Engineer: The target is the bacterial FAD assembly factor SdhE: MTTEAELNRLKWQCRRGMLELDLFLQNFLEGSYNKLPQKDQGLFAELLSNTDQDLYAWLTGQEEPSNEAFKRMVKLIRQQPKTIF

The starting nanobody, numbered sequentially along its chain, is: EVQLVESGGGLVQPGGSLRLSCTTSTSLSDILLGGWYRQAPGKQRELVASILNDGRTNYADSMKGRFTISRDNARNTVFLEMNNLTTEDTAVYYCNALLYTRSGEWQAYWGQGTQVTVSS

Structure prediction before any mutation:
Amino acid sequence: MTTEAELNRLKWQCRRGMLELDLFLQNFLEGSYNKLPQKDQGLFAELLSNTDQDLYAWLTGQEEPSNEAFKRMVKLIRQQPKTIF
Amino acid sequence: EVQLVESGGGLVQPGGSLRLSCTTSTSLSDILLGGWYRQAPGKQRELVASILNDGRTNYADSMKGRFTISRDNARNTVFLEMNNLTTEDTAVYYCNALLYTRSGEWQAYWGQGTQVTVSS
Repeated sequence: MTTEAELNRLKWQCRRGMLELDLFLQNFLEGSYNKLPQKDQGLFAELLSNTDQDLYAWLTGQEEPSNEAFKRMVKLIRQQPKTIF
Repeated sequence: EVQLVESGGGLVQPGGSLRLSCTTSTSLSDILLGGWYRQAPGKQRELVASILNDGRTNYADSMKGRFTISRDNARNTVFLEMNNLTTEDTAVYYCNALLYTRSGEWQAYWGQGTQVTVSS
């Protein structure tokens, strides 16, 4: 149950100022977020509260989050198809 | 495995220029994004510039106008031209590349870095 206001907040939160993060997060929000179960939509929103350093390390495959739910969400974002770019 | 090799670092006087090169072991046409980051002692690694496979570029605000990123696909090389250098630009400069692996995941690869020292 994502309102227009919440979606606009998420769009803002996905803009991190690093091309890697912006590409991963904005493409995921535009192409995959609406298809997620409501529980996973909430998890994506929670993921965005992490620091840019953590997100970068996770989304580029340098580290894994210790939180198992974040680990699963990060994997979904990293597996976005090549064609989406 | 993908390897990135930086070159072109060194000692330069304030106001001087350097051109950094990053040569990849794979075709640049397979690389979505190439970029340069830097890390000064005691500081976090920070973005300098990045370039997409379609030529779009992004620069950190503090480097805008002084630094130029470019790519030469025929030579599998990403360049960083640095002009009007100051002592604040002293750092190890790293190139990176973002590729889609055979396992179906996006992955960043990093070079080992090249030292740039701006000193009189």

Analyst: All structures and binding effects here are computed estimates that experiments would have to confirm.

Engineer: The first substitution is Y100F in CDR3, where the binder's Tyr100 rests against the target's Pro81 and Lys82. What happens without the hydroxyl?

Analyst: The change is predicted to be tolerated, and the starting design remains the running best. Phe100 keeps the Lys82 contact but not the one with Pro81. The ring probably matters more than its hydroxyl.

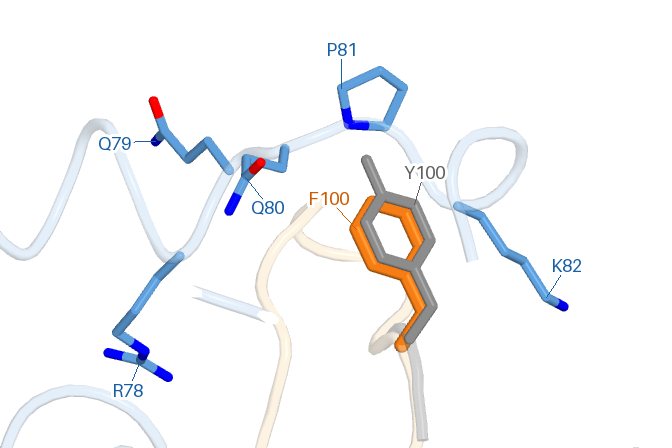
Y100F near target residues Arg78 to Lys82, with the old side chain gray, the new one orange and the target blue. The close-ups each come from a single predicted structure, whose polar contacts are dashed; the text follows the consensus of the predictions, so the two can differ.

Engineer: What about W106S? Trp106 in CDR3 touches the target's Phe24, Lys82 and Phe85, and hydrogen-bonds to Arg78 through its backbone and to the backbone of Gln80.

Analyst: That is a large predicted loss, and the model cannot place the variant reliably. Serine is presumably too small and polar to fill the space between those target side chains.

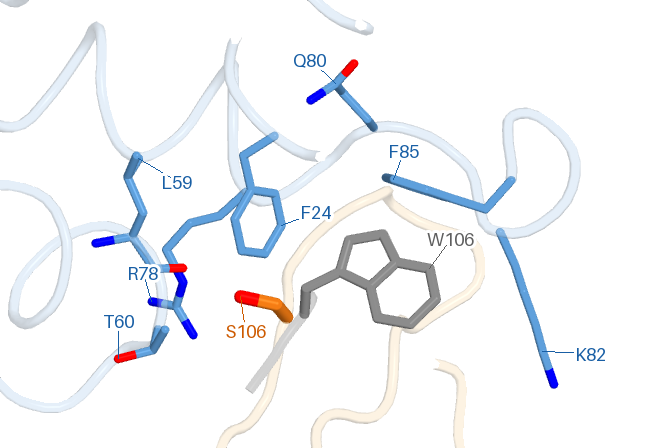
W106S laid onto the earlier design's pose, with target Phe24, Arg78, Gln80, Lys82 and Phe85.

Engineer: Next door, Glu105 lies against the target's Arg78 and Gln79 and forms a salt bridge with Arg78. How does E105H fare?

Analyst: Predicted binding is essentially unchanged, so Glu105 stays. His105 touches Arg78 and hydrogen-bonds to it, which suggests that a polar partner can stand in for the negative charge.

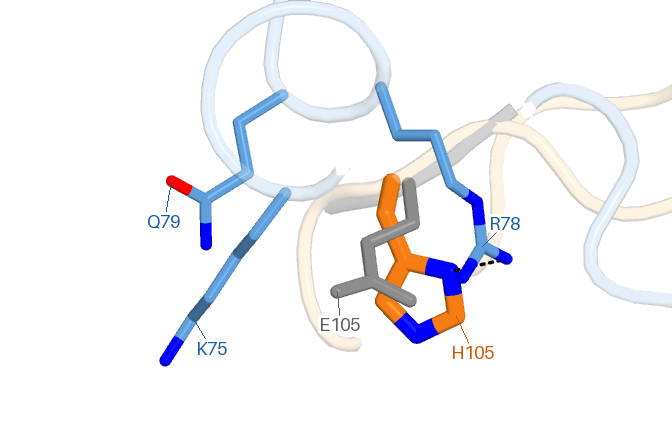
E105H beside target Lys75, Arg78 and Gln79.

Engineer: Gly34 in CDR1 has no consistent contact with the target. What does G34N do?

Analyst: It gives a predicted gain and becomes the running best. Asn34 makes no consistent contact either, but the binder's Tyr37 now leans on the target's Tyr56, and its Leu98 on the target's Glu20. The effect seems indirect: replacing a flexible glycine may steady the nearby binding surface.

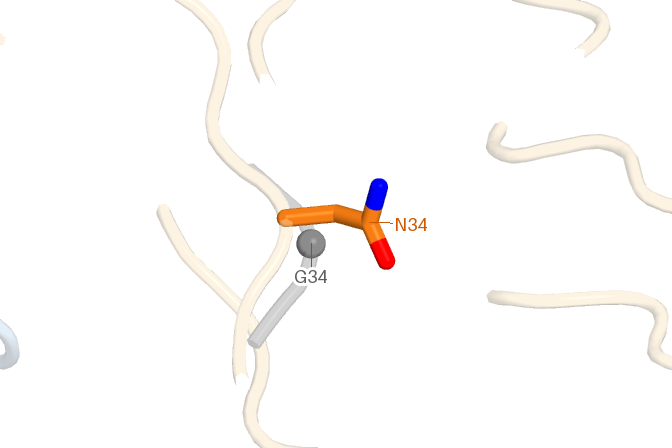
G34N, with no target residue close enough to be drawn.

Engineer: With Asn34 in place, how about W106L, replacing the tryptophan that meets the target's Phe24, Lys82 and Phe85?

Analyst: This variant is far less likely to bind, by the model, and has no dependable bound arrangement. Hydrophobicity alone appears insufficient, since leucine lacks both the broad flat ring and its hydrogen-bond donor.

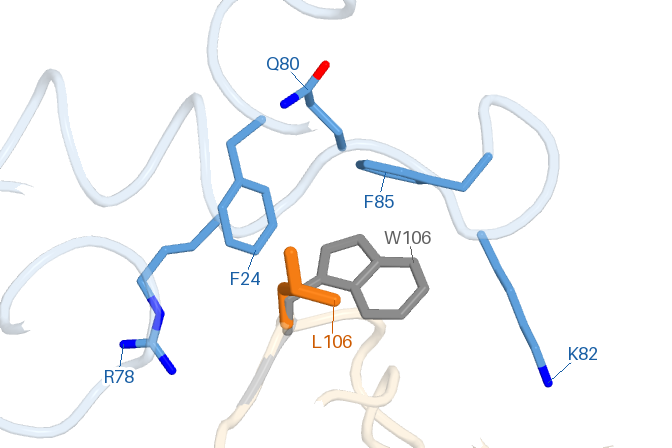
W106L laid onto the earlier design's pose, with target Phe24, Arg78, Gln80, Lys82 and Phe85.

Engineer: Gln107 in CDR3 sits against the target's Gly61 and hydrogen-bonds to Arg78 and the backbone of Thr60 and Gly61. What comes of Q107Y?

Analyst: It is predicted to bind more tightly, and Tyr107 joins the running best. The hydrogen bonds disappear, leaving the contact with Gly61. Glycine exposes its backbone, so a flat ring may cover it well, while the glutamine's bonds may offer little over bonds to water.

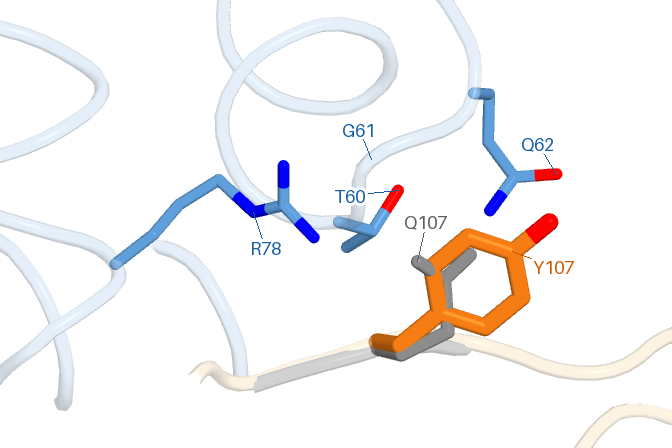
Q107Y with target Thr60, Gly61, Gln62 and Arg78.

Engineer: In CDR1, Leu33 contacts the target's Leu19 and Glu20. How does the shorter side chain of L33V do?

Analyst: The substitution is predicted to be advantageous and is carried forward. Val33 keeps both contacts while the surroundings shift. The binder's Leu32 reaches the target's Leu23, and its Leu98 reaches Thr60. Its Tyr37 switches hydrogen-bond partner from the target's Glu20 to Tyr56, and its Leu52 leaves Leu19. A compact residue may let this face settle more snugly.

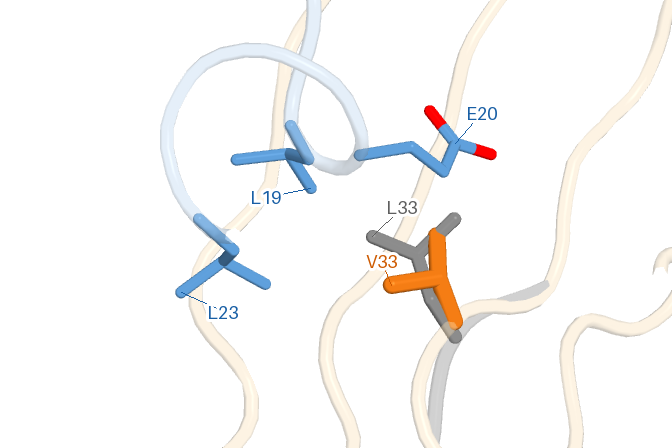
L33V with target Leu19, Glu20 and Leu23.

Engineer: And the same trim at Leu32, which now touches the target's Leu23 and Phe85? That is L32V.

Analyst: Here the predicted loss is large. Val32 keeps Phe85 but loses Leu23. The binder's Val33 also leaves the target's Leu19, and its Asn58 and Trp110 lose hydrogen bonds to the target's Gly17 and Gln62. New contacts with Phe85 and Leu19 do not compensate. Leucine's length is probably needed to span this hydrophobic patch.

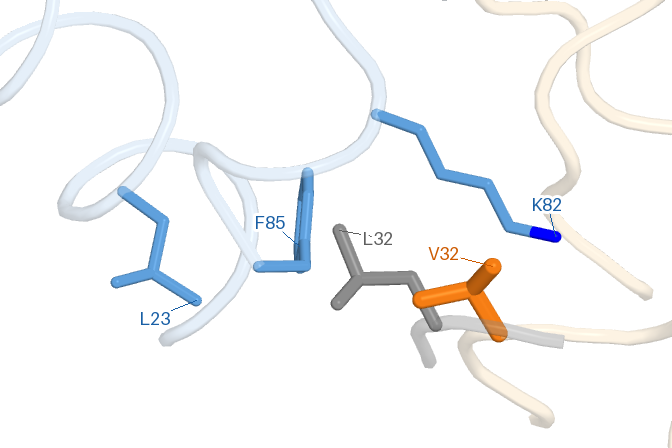
L32V with target Leu23, Lys82 and Phe85.

Engineer: W106Y puts a different aromatic ring where tryptophan meets the target's Phe24, Lys82 and Phe85. What is the outcome?

Analyst: It is predicted to bind much more weakly. Tyr106 keeps those contacts and extends to the target's Pro81 and Ile84, bonding to the backbone of Pro81 and Lys82 instead of Gln80. Meanwhile, the binder's Leu32, Val33 and Leu98 lose the target's Leu23, Leu19 and Glu20, respectively. Tyrosine seems to fit differently at the expense of the surrounding interface, so extra local contacts can mislead.

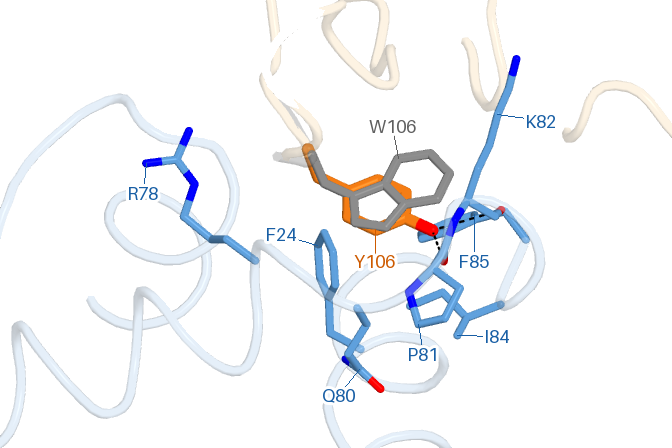
W106Y with target Phe24, Arg78, Gln80, Pro81, Lys82, Ile84 and Phe85.

Engineer: Ala108 in CDR3 touches the target's Thr60, and its backbone hydrogen-bonds to Thr60 and Gln62. What about A108Y?

Analyst: It is predicted to be severely damaging, with no trustworthy placement on the target. The backbones come close together here, probably leaving no room for a bulky ring.

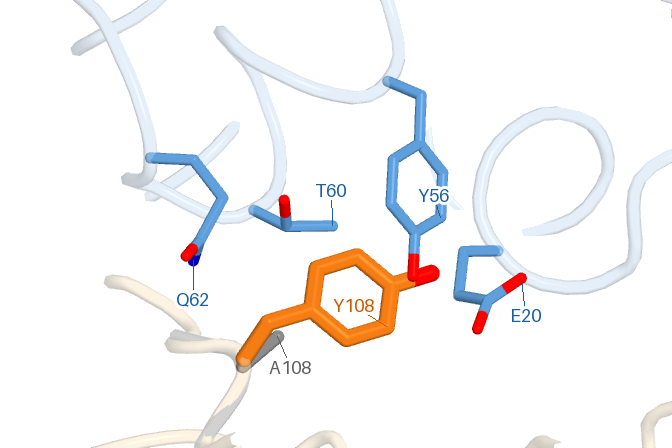
A108Y laid onto the earlier design's pose, with target Glu20, Tyr56, Thr60 and Gln62.

Engineer: Gly104 in CDR3 only grazes the target's Arg78 and Gln79. How does G104F compare?

Analyst: It is less likely to bind, by the model. Phe104 still only brushes those residues, so the contacts do not explain the loss. The loop may need glycine's backbone freedom.

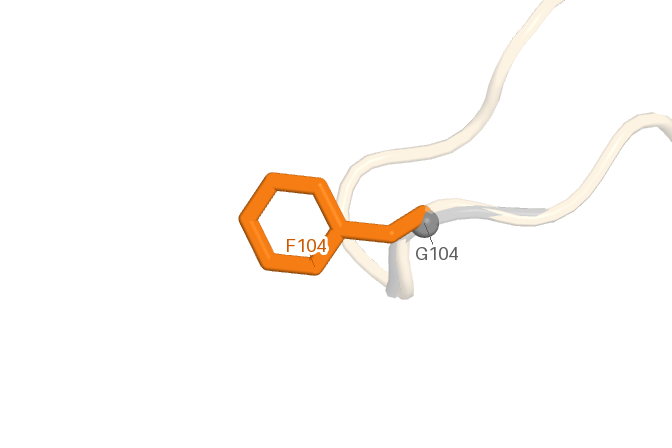
G104F, with no target residue close enough to be drawn.

Engineer: Val33 sits against the target's Leu19 and Glu20. What does a positive charge do there, with V33K?

Analyst: The result is a large predicted loss. Lys33 forms a salt bridge with Glu20 but gives up Leu19. The binder's Leu52 picks up that contact, while its Leu32 loses the target's Leu23. A long, charged side chain seems to cost more in packing than the salt bridge returns.

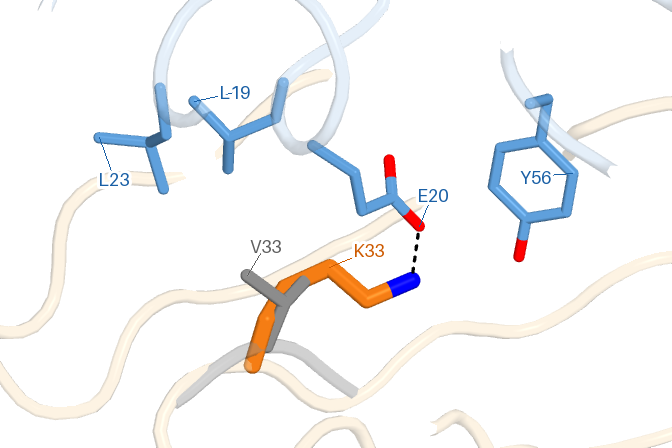
V33K with target Leu19, Glu20, Leu23 and Tyr56.

Engineer: In CDR2, Asn58 touches the target's Leu19 and hydrogen-bonds to the backbone of Gly17. How does N58Y turn out?

Analyst: The variant is predicted to bind far more weakly. Tyr58 keeps Leu19 but loses the Gly17 bond. The binder's Leu98 also leaves the target's Thr60, although its Tyr37 regains a bond to Glu20 and its Ser50 meets Leu19. A small amide probably suits this backbone edge better than a large ring.

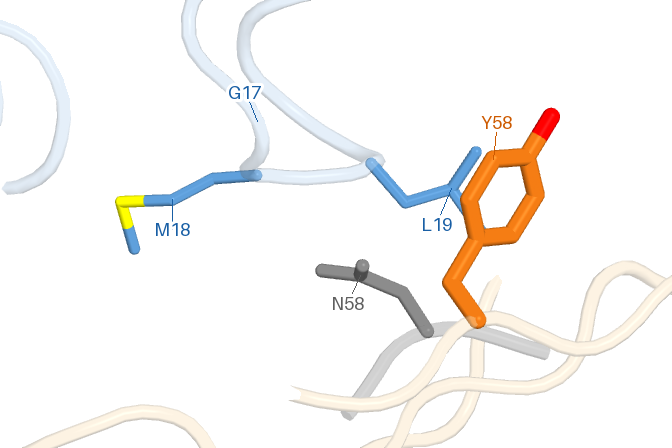
N58Y with target Gly17, Met18 and Leu19.

Engineer: What about Y100R, replacing the ring that lies against the target's Pro81 and Lys82?

Analyst: That is predicted to be highly damaging. Arg100 touches Pro81 and bonds to the backbone of the target's Gln79, but loses Lys82, and the binder's Val33 loses Leu19. Since phenylalanine keeps Lys82 and is tolerated, the position likely favors an uncharged ring. A positive charge may also be unwelcome near Lys82.

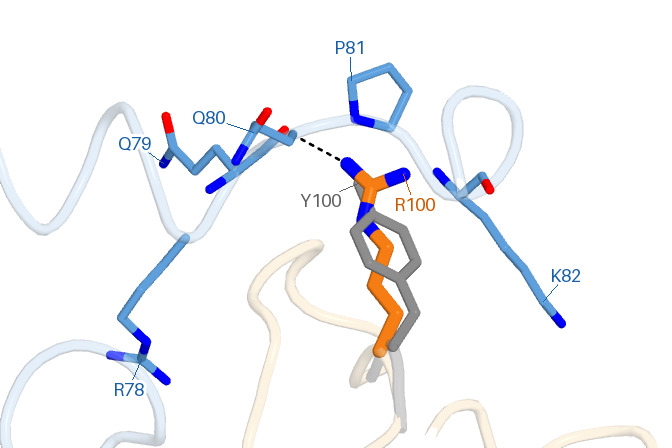
Y100R near target residues Arg78 to Lys82.

Engineer: V33T adds polarity where valine meets the target's Leu19 and Glu20. What is the effect?

Analyst: There is no clear predicted gain or loss, so Val33 stays. Thr33 loses Leu19 but touches Glu20 and hydrogen-bonds to it. Threonine shares valine's compact, branched shape, and the new bond may offset the lost hydrophobic contact.

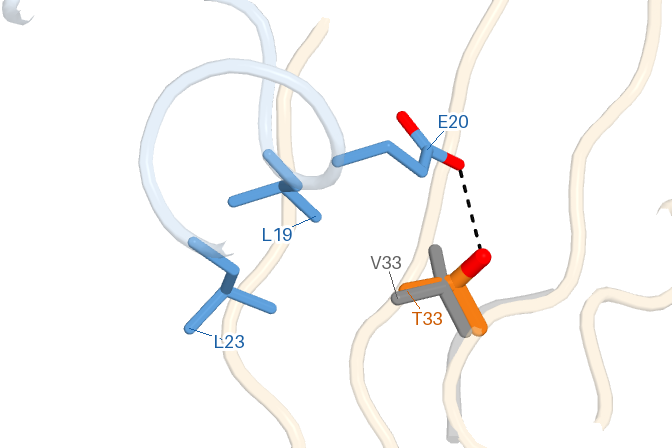
V33T with target Leu19, Glu20 and Leu23.

Engineer: And V33P, at that same contact with the target's Leu19 and Glu20?

Analyst: It is much less likely to bind, by the model, which finds no convincing complex. Proline is compact too, but it restricts the backbone and removes an amide hydrogen, which may distort CDR1.

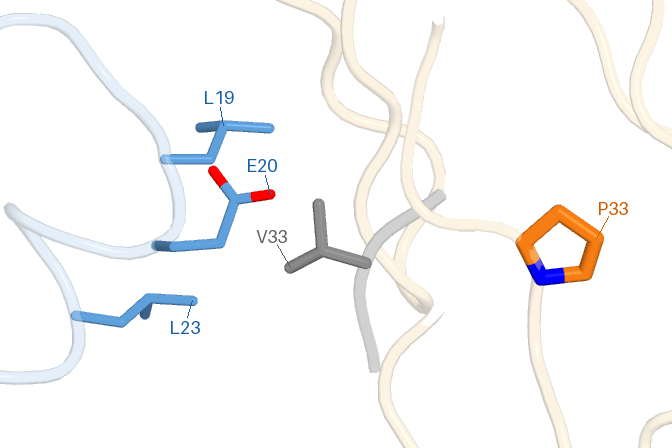
V33P laid onto the earlier design's pose, with target Leu19, Glu20 and Leu23.

Engineer: Which design is best overall?

Analyst: The one carrying L33V, G34N and Q107Y. It has a confidently modelled interface and is predicted to bind far more tightly than the start. Its sequence is: EVQLVESGGGLVQPGGSLRLSCTTSTSLSDILVNGWYRQAPGKQRELVASILNDGRTNYADSMKGRFTISRDNARNTVFLEMNNLTTEDTAVYYCNALLYTRSGEWYAYWGQGTQVTVSS

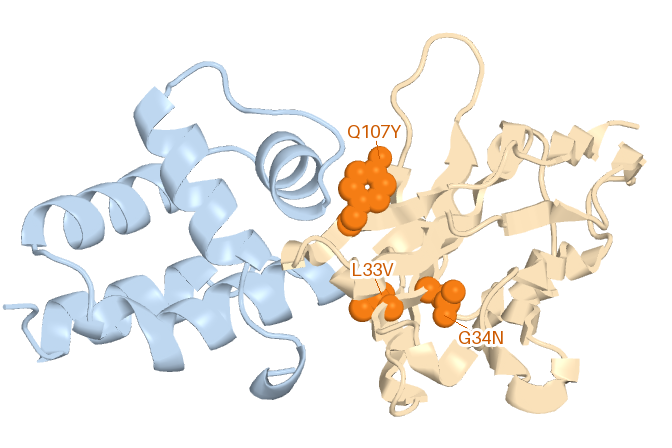
The whole final complex, with the target pale blue, the binder pale orange and the side chains that differ from the start as orange spheres.

Engineer: So what does this target want from a binder?

Analyst: The predictions favor tryptophan at binder position 106, against the target's Phe24, Lys82 and Phe85, and no replacement tried comes close. Around it, they favor an aromatic ring at 100, glutamate or histidine at 105, tyrosine at 107 over the target's Gly61, and a small alanine at 108 beside Thr60.

Along the target's Gly17 to Leu23, they favor leucine at binder position 32, valine or threonine at 33 and asparagine at 58. Asparagine at 34 seems to help indirectly. The binder's Tyr37, Asn96 and Trp110 meet the target's Tyr56, and its Leu98 spans Glu20, Phe24 and Thr60, though these positions are untested.

The predictions argue against shortening Leu32, lysine or proline at 33, arginine at 100, and bulky rings at 58, 104 or 108. A new salt bridge or extra contact is not expected to help if it unsettles the surrounding fit.